# Substitutions in a minibinder against an archaeal FeoA family protein

Target, a FeoA family protein from Archaea: MKLSELRPGETGVVTKVTGTGAIHRRLLAMGILPGTVIRVARLSPFGDPIEYEIRGVFISLRRSEAEYVEIDRIVPLHLIPAGEKVRIVILDGGMNFIRNMGSIGISPGKIIEIISPCCPMRVRTELGEYYVGRGEAYRIYVR

Starting binder: MTAEALKQVRIFFKAGYEGMKKSGDKKKALKYLKDFLGDIEKEIEEVKKNPNSEEAKELLKIALEAKKEAEEMIKELEQ

This is the structural model for those sequences.
């Protein structure tokens, strides 16, 4: 789907940045790359431009610019209620974060169960039961 | 770190580099490659701490391949 189709409060992971020339360079300069996690923060009063958040930094794009960004919809782990089983899609962090989460069974493609909600979350993975802190639960994305 | 996580990181890295190369901004593309190379070198050191499992061997193989790719891309970009 296109980034322009994402609704306020929803999150996507960038799969492709299209277009050429100035628009392509502008999107990359804003940090919009394949693998970037983007959340819709709010719409302007007239619905354009749209305010997005990337790792706590707010940026604005017009809908026409956001159409050059292809995404998959994802949900941050901290929003998942107790009793749910979810599949890990992406970990939004550096290799240290990804390694540390992997050591407790949180890795792309794995299914985990939410035992108690955020925060801290208690989760069941194939490796056991663990607590996931607020910082981590905001950077783990599922479907 | 799992092999699937590192494969995903590598896929997104390659796609990001191709996009940056298409944009024509050589300076940003070079920084992107060097940052990735630094990250992958750290992961190689972590894997070497416990290198003997089949999972560790697969991880090291993937990481060394990713390092070689990044080094080749840097060399080509700097020509």
């Amino acid at each position: 789907m296109k980034l322009s189709e994402l609704r306020p409060g929803e999150t996507g992971v960038v799969t492709k940045v299209t277009g050429t020339g100035a628009i392509h360079r502008r999107l990359l300069a804003m940090g919009i790359l394949p693998g970037t996690v983007i959340r819709v923060a709010r719409l302007s009063p007239f619905g354009d431009p749209i305010e997005y958040e990337i790792r706590g930094v707010f940026i604005s794009l017009r809908r026409s610019e956001a159409e050059y960004v292809e995404i998959d919809r994802i949900v941050p782990l901290h929003l998942i209620p107790a009793g749910e089983k979810v599949r890990i899609v992406i970990l939004d962090g550096g290799m240290n974060f990804i390694r540390n989460m992997g050591s407790i069974g949180i890795s792309p493609g794995k299914i985990i169960e939410i035992i108690s909600p955020c925060c801290p979350m208690r989760v069941r993975t194939e490796l056991g039961e663990y607590y996931v802190g607020r910082g981590e639960a905001y950077r783990i994305y599922v479907r | 770190m799992t092999a699937e996580a590192l494969k995903q990181v590598r896929i997104f890295f390659k796609a990001g580099y191709e996009g940056m190369k298409k944009s024509g901004d050589k300076k940003k593309a070079l920084k992107y490659l060097k940052d990735f190379l630094g990250d992958i070198e750290k992961e190689i050191e972590e894997v070497k701490k416990n290198p003997n499992s089949e999972e560790a061997k697969e991880l090291l193989k993937i990481a060394l391949e990713a390092k070689k790719e990044a080094e080749e891309m840097i060399k080509e970009l700097e020509q």

Nothing here was measured experimentally; all structures and binding effects are computational predictions.

## 1. F12→M + S23→A + E46→D

Binder F12, in helix 1, rested on target P34, G35 and I90. Binder S23 grazed target R25 and L28, and E46, in helix 2, lay against target R99.

Should these substitutions be made, the prediction ran, recognition of the target would deteriorate. The variant could not be placed reliably. Losing a flat ring or shortening the acid may have mattered, but the effects were inseparable. The starting design remained the parent.

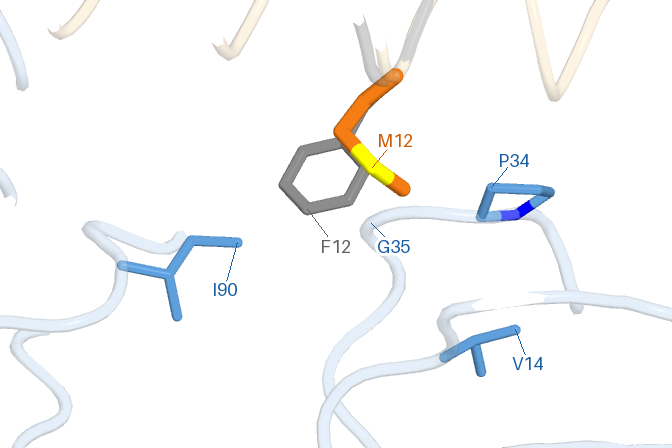
F12→M overlaid on the parent's pose near target V14, P34, G35 and I90, with the old side chain gray, the new one orange and target residues blue. In every panel, a dashed line is a polar contact in that particular model; a bond that most other predictions lack is treated as absent in the text.

## 2. E4→M + F12→W + Y32→W

Binder E4, early in helix 1, brushed target P108, while F12 covered target P34, G35 and I90. Binder Y32, in helix 2, had no consistent partner.

As a result of these substitutions, much predicted affinity was lost. No dependable pose emerged. Tryptophan may have been too large for position 12, although either accompanying change could have been responsible.

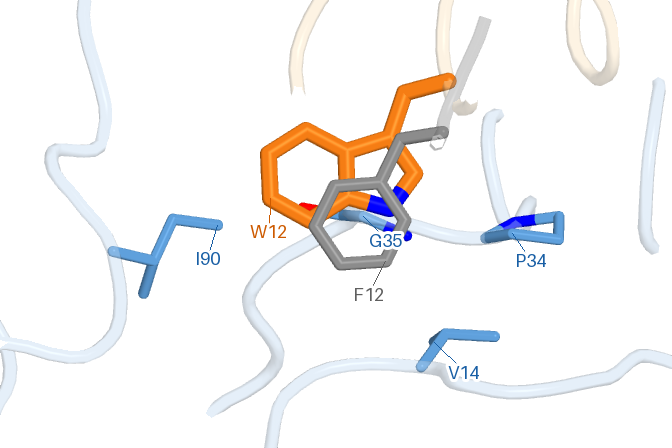
F12→W beside target V14, P34, G35 and I90.

## 3. E4→K + K28→R + I40→H

All three binder residues were peripheral: E4 only skimmed target P108, K28 target A29, and I40 target M95.

Together, these substitutions at the edge of the binding region strongly disfavored modelled binding. The complex was too uncertain to interpret. Reversing the charge at position 4, or putting polar histidine in place of a hydrophobic helix residue, could have contributed.

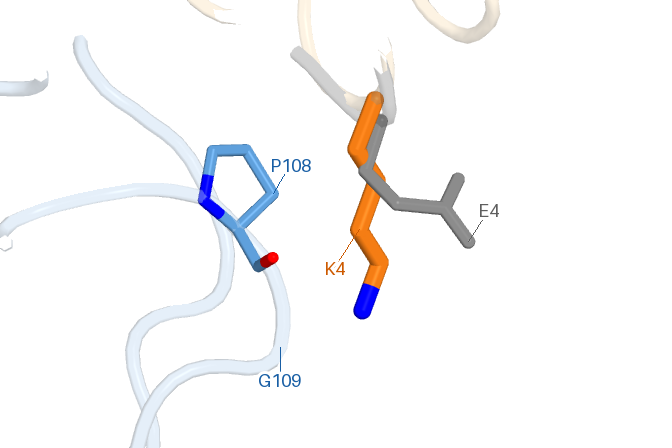
E4→K overlaid on the parent's pose near target P108 and G109.

## 4. A5→V + M20→I + I40→H

In helix 1, binder A5 sat against target P108 and M20 against target L28. Binder I40 lay at the fringe of target M95.

The predicted effect was that binding became much weaker. Again there was no trustworthy pose. Branched valine may have crowded a spot suited to alanine, but I40→H, shared with the previous variant, was also a suspect.

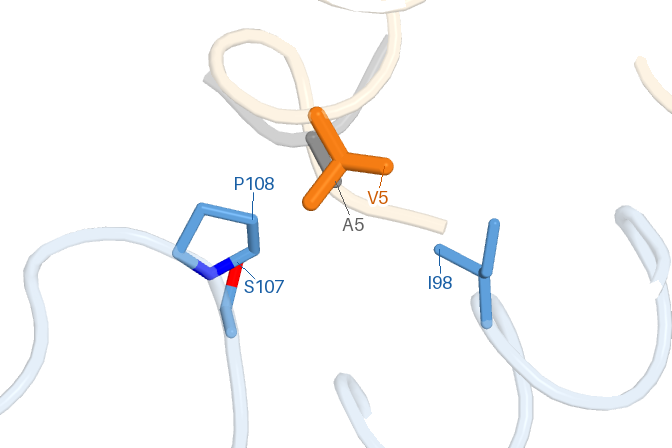
A5→V overlaid on the parent's pose near target I98, S107 and P108.

## 5. A15→L + G19→T + K22→E

Along helix 1, binder A15 touched target P34, G19 made glancing contact with target H24 and L28, and K22 had no regular partner.

Against the parent, this variant was predicted to bind much more strongly. Binder L15 kept the contact with target P34, and E22 just reached target H24. Binder T19 nestled among target V17, L28, L33 and P34, and its backbone hydrogen-bonded to target H24. Filling the space left by glycine against this hydrophobic patch plausibly helped, though no substitution was tested alone. This variant became the parent.

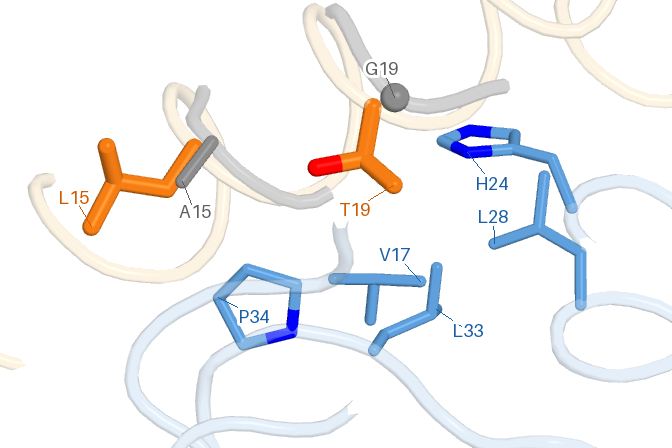
G19→T and A15→L with target V17, H24, L28, L33 and P34.

## 6. Q8→F

Binder Q8, in helix 1, hydrogen-bonded to the backbone of target V89 and leaned on target P108.

The affinity forecast was a decline from the parent. The new ring lay against target V89, I90 and P108 but could not supply the hydrogen bond. Binder Y32 gained target L33, while binder A5, F12 and T19 lost their packing on target P108, I90 and L33, respectively. An exposed backbone group apparently made a polar partner more valuable here than extra hydrophobic surface.

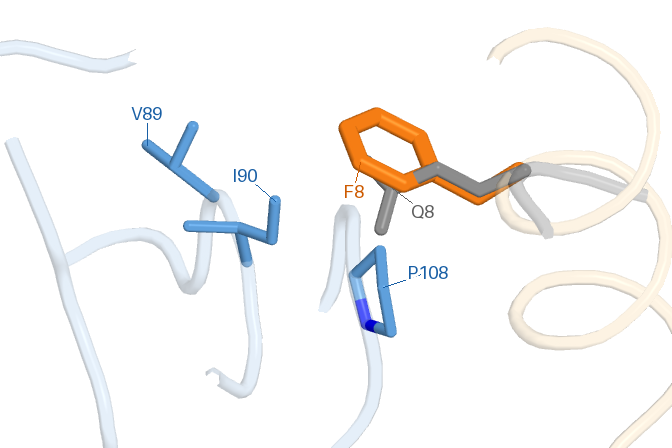
Q8→F beside target V89, I90 and P108.

## 7. F12→Y + T19→V

Binder F12 lay across target P34, G35 and I90. Binder T19 contacted target V17, L28, L33 and P34, with its backbone bonded to target H24.

Were both substitutions made, recognition would be expected to deteriorate. Tyrosine kept the phenylalanine's partners. Valine touched target V17, H24 and P34 but lost L28, L33 and the hydrogen bond, while binder M20 picked up target L28. Valine resembles threonine in shape, so the missing hydroxyl may have altered how the helix settled, although the tyrosine could not be excluded.

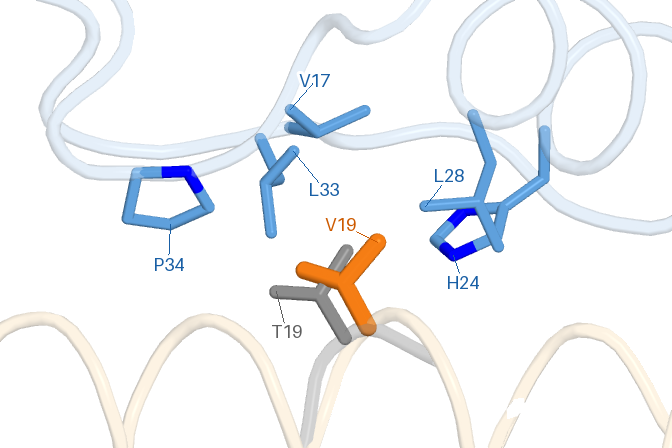
T19→V among target V17, H24, L28, L33 and P34.

## 8. E43→D

Binder E43, in helix 2, rested on target M95 and formed a salt bridge with target R99.

As a result of E43→D alone, computed affinity fell sharply. The variant had no reliable pose. Aspartate keeps the charge but is one methylene shorter, so it probably struggled to reach the arginine while covering the methionine. Its lower helix propensity may have added to the cost.

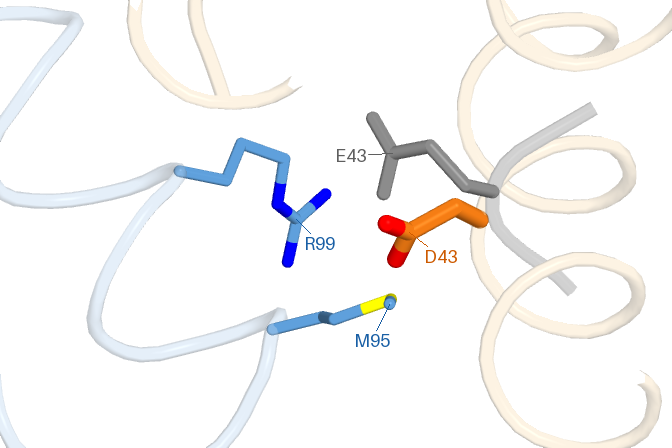
E43→D near target M95 and R99.

## 9. T19→R

Binder T19 occupied the patch formed by target V17, L28, L33 and P34, beside H24.

T19→R, within the binding region, heavily disfavored predicted binding. No convincing arrangement of the complex was found. A long, charged side chain was probably difficult to accommodate on a close-fitting, largely nonpolar surface.

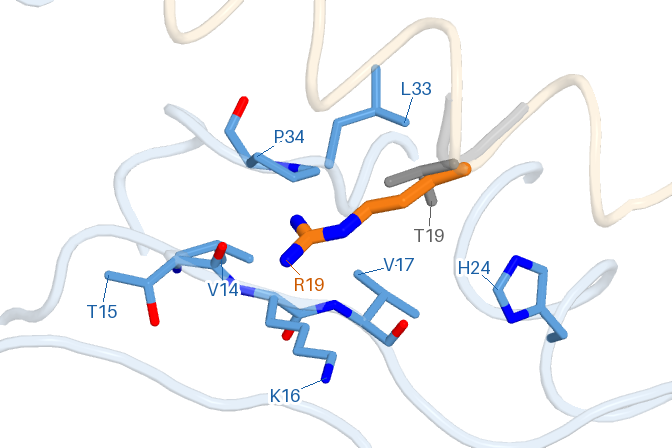
T19→R overlaid on the parent's pose near target V17, H24, L33 and P34.

## 10. E4→D + L15→W + Y32→F

In this parent, binder E4 formed a salt bridge with target K110. Binder L15 sat on target P34, and Y32 lightly touched target L33.

The expected effect was far weaker binding. The binder shifted, and its W15 met target G31, I54 and R55 instead of P34. Binder D4 lost the salt bridge and only grazed target P108, while F32 had no lasting contact.

Binder L6 gained target M95, and Q8 gained target I90 and a hydrogen bond to the backbone of target L91. However, binder T2 left target S107 and A5 left target P108. The bulky indole may have displaced the helix, with the shorter acid perhaps adding to the loss.

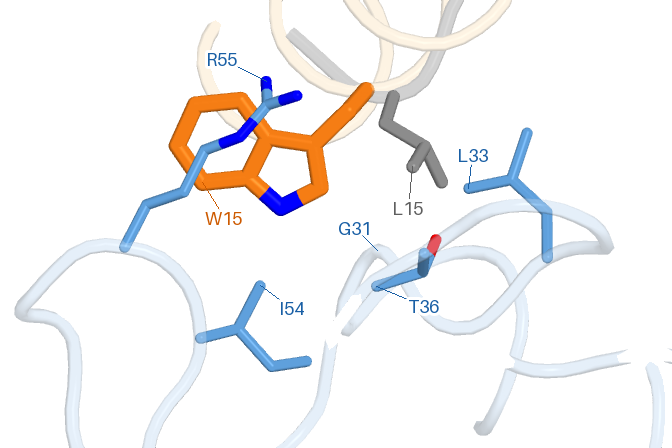
L15→W, with the old binder overlaid on the new pose, near target G31, L33, T36, I54 and R55.

## 11. L15→Y + E22→D

Binder L15 pressed on target P34, whereas E22 only brushed target H24.

Compared with the parent, modelled binding was much weaker. Like tryptophan, tyrosine moved to target G31, I54 and R55, and binder D22 had no stable partner. Binder T19 lost target L33 and its hydrogen bond to target H24, and T2 no longer packed against target S107. The recurrence suggested that large aromatics at position 15 unsettled neighboring contacts, though neither was tested alone.

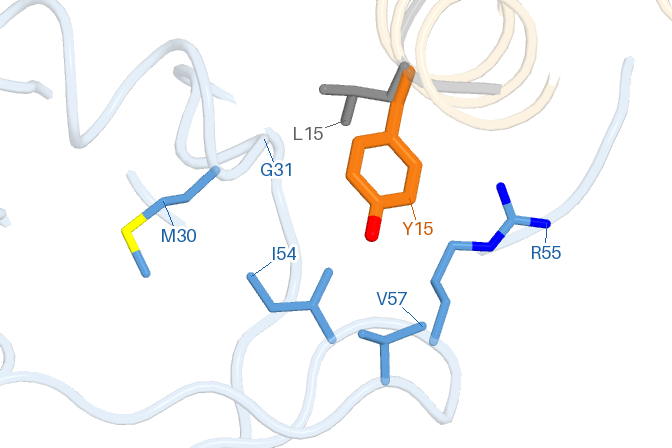
L15→Y, with the old binder overlaid on the new pose, near target M30, G31, I54, R55 and V57.

## 12. E4→W + M20→F + E22→S

Binder E4 paired with target K110, M20 now lay on target L33, and E22 skimmed target H24.

The affinity prediction was a steep decline from the parent. The binder's placement was uncertain. Tryptophan could not have preserved the salt bridge, and a rigid ring at position 20 may have fitted poorly, but the cause remained unresolved.

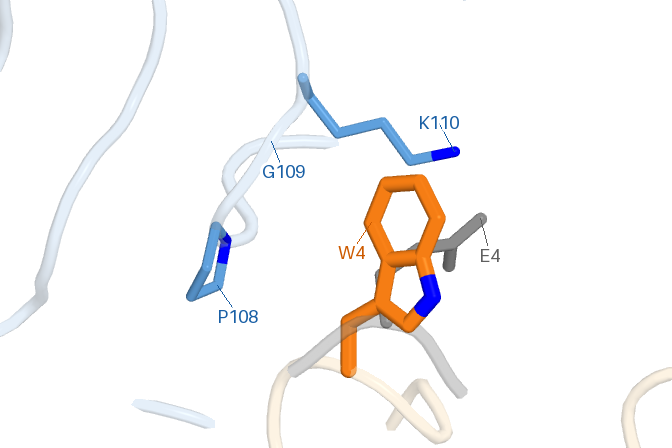
E4→W near target P108, G109 and K110.

## 13. K28→V

Binder K28, in helix 2, made only marginal contact with target A29.

With K28→V made, recognition of the target was predicted to improve. Valine had no persistent target partner, so the contacts did not explain the gain. Removing a positive charge near a target helix carrying R25 and R26 was one possible reason. The substitution was carried into the new parent.

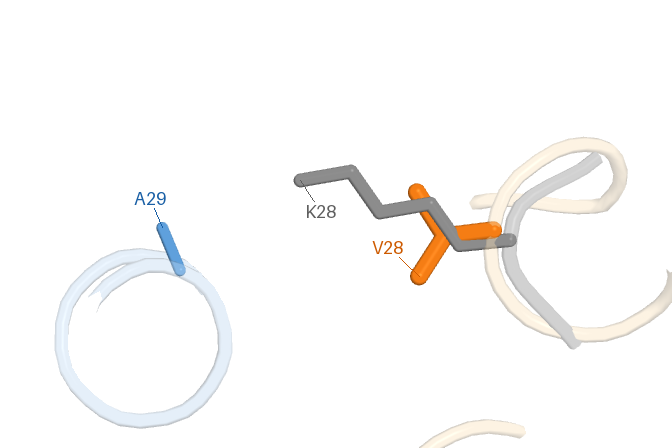
K28→V near target A29.

## 14. V9→I + F12→Y

In helix 1, binder V9 scarcely reached target M95 and I98, while F12 covered target P34, G35 and I90.

As a result of this pair, predicted affinity was essentially neither gained nor lost. Isoleucine settled against target M95 and I98, and tyrosine again retained the ring's contacts. Tyrosine therefore seemed tolerable, pointing toward T19→V as the liability in variant 7, unless isoleucine masked a cost here. Neither substitution was kept.

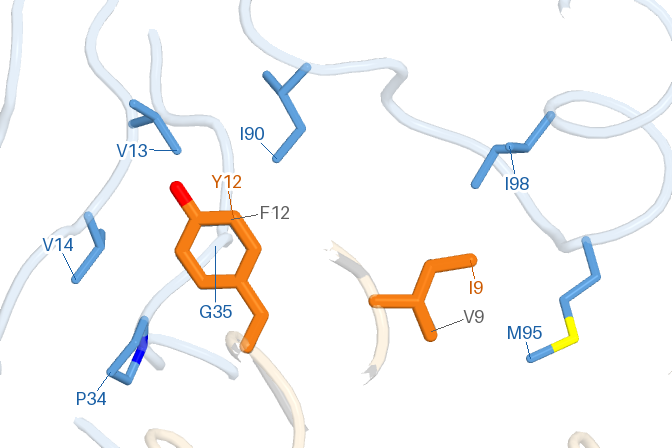
F12→Y and V9→I with target P34, G35, I90, M95 and I98.

## 15. M20→I + V28→M

Binder M20 rested on target L33, and binder V28 had no steady partner.

These substitutions in and beside the binding region favored computed binding. Binder I20 kept target L33, and binder M28 just touched target L28. Such small contact changes hardly explained the gain, though uncharged, nonpolar side chains suited those leucines. M20→I had also appeared in variant 4, suggesting that the trouble there lay with its companions or the earlier parent. Both substitutions were carried forward.

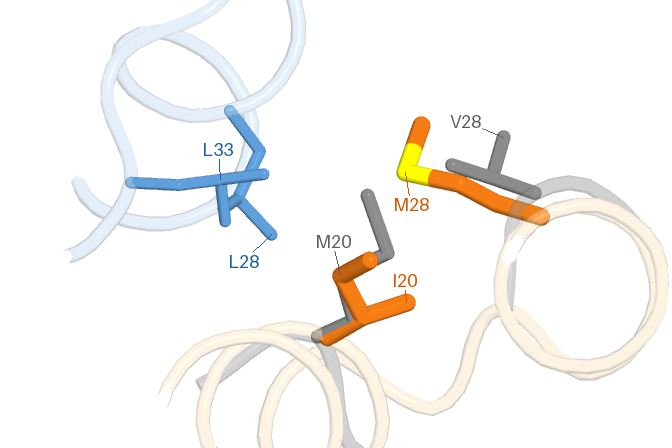
M20→I and V28→M near target L28 and L33.

## 16. A5→E + L15→T

Binder A5 lay against target P108, and L15 against target P34.

The likely effect, by prediction, was much weaker binding. No credible pose was obtained. Both substitutions put polar groups against nonpolar proline rings. As with the earlier valine, position 5 may also have lacked room, but neither substitution could be blamed individually.

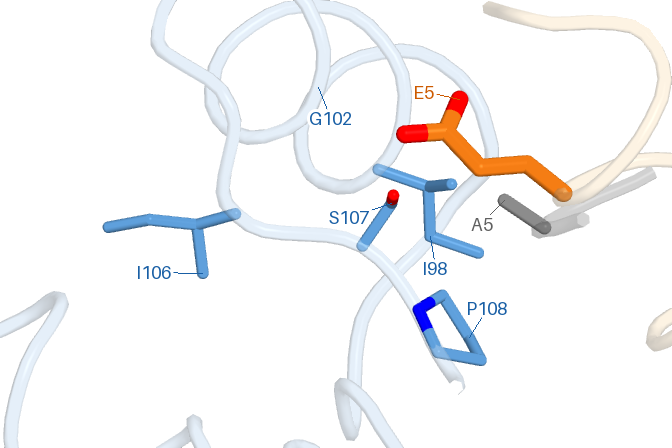
A5→E near target I98, G102, I106, S107 and P108.

## What the predictions favored

Variant 15 was the best overall, with a confidently modelled interface and far stronger predicted binding than the start. It carried A15→L + G19→T + M20→I + K22→E + K28→M.

Final binder: MTAEALKQVRIFFKLGYETIKESGDKKMALKYLKDFLGDIEKEIEEVKKNPNSEEAKELLKIALEAKKEAEEMIKELEQ

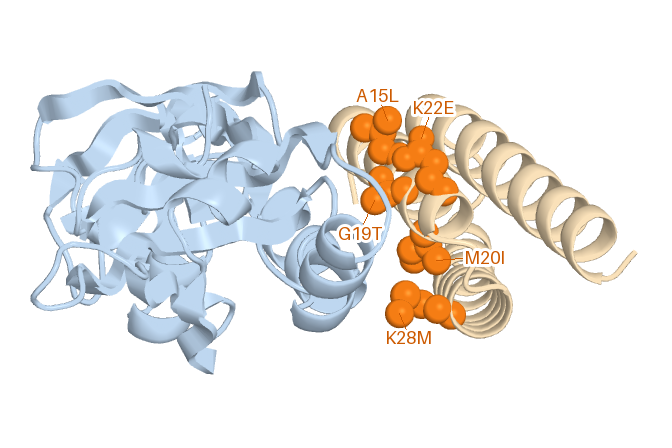
The whole final complex, with the target pale blue, the binder pale orange and side chains that differ from the start as orange spheres.

Around target L33 and P34, the predictions favored closely sized side chains on binder helix 1: phenylalanine or perhaps tyrosine at 12, leucine at 15, compact threonine at 19 and isoleucine at 20. Nearby, binder position 28 did better with a nonpolar residue than with lysine.

Toward the binder's N-terminus, the favored arrangement placed small A5 on target P108, polar Q8 at the backbone of target V89, and E4 opposite target K110. Binder M1 covered target M95, I98 and R99, and T2 hydrogen-bonded to target S107, though neither was varied. On helix 2, binder D39, E43 and E46 lay along target M95 and R99, with glutamate's reach apparently important at 43.

The clearest things to avoid, each predicted to weaken binding alone, were phenylalanine at 8, arginine at 19 and aspartate at 43. Large aromatics at 15, larger residues at 5, replacements for E4, and histidine at 40 were also disfavored, but only in combination with other substitutions.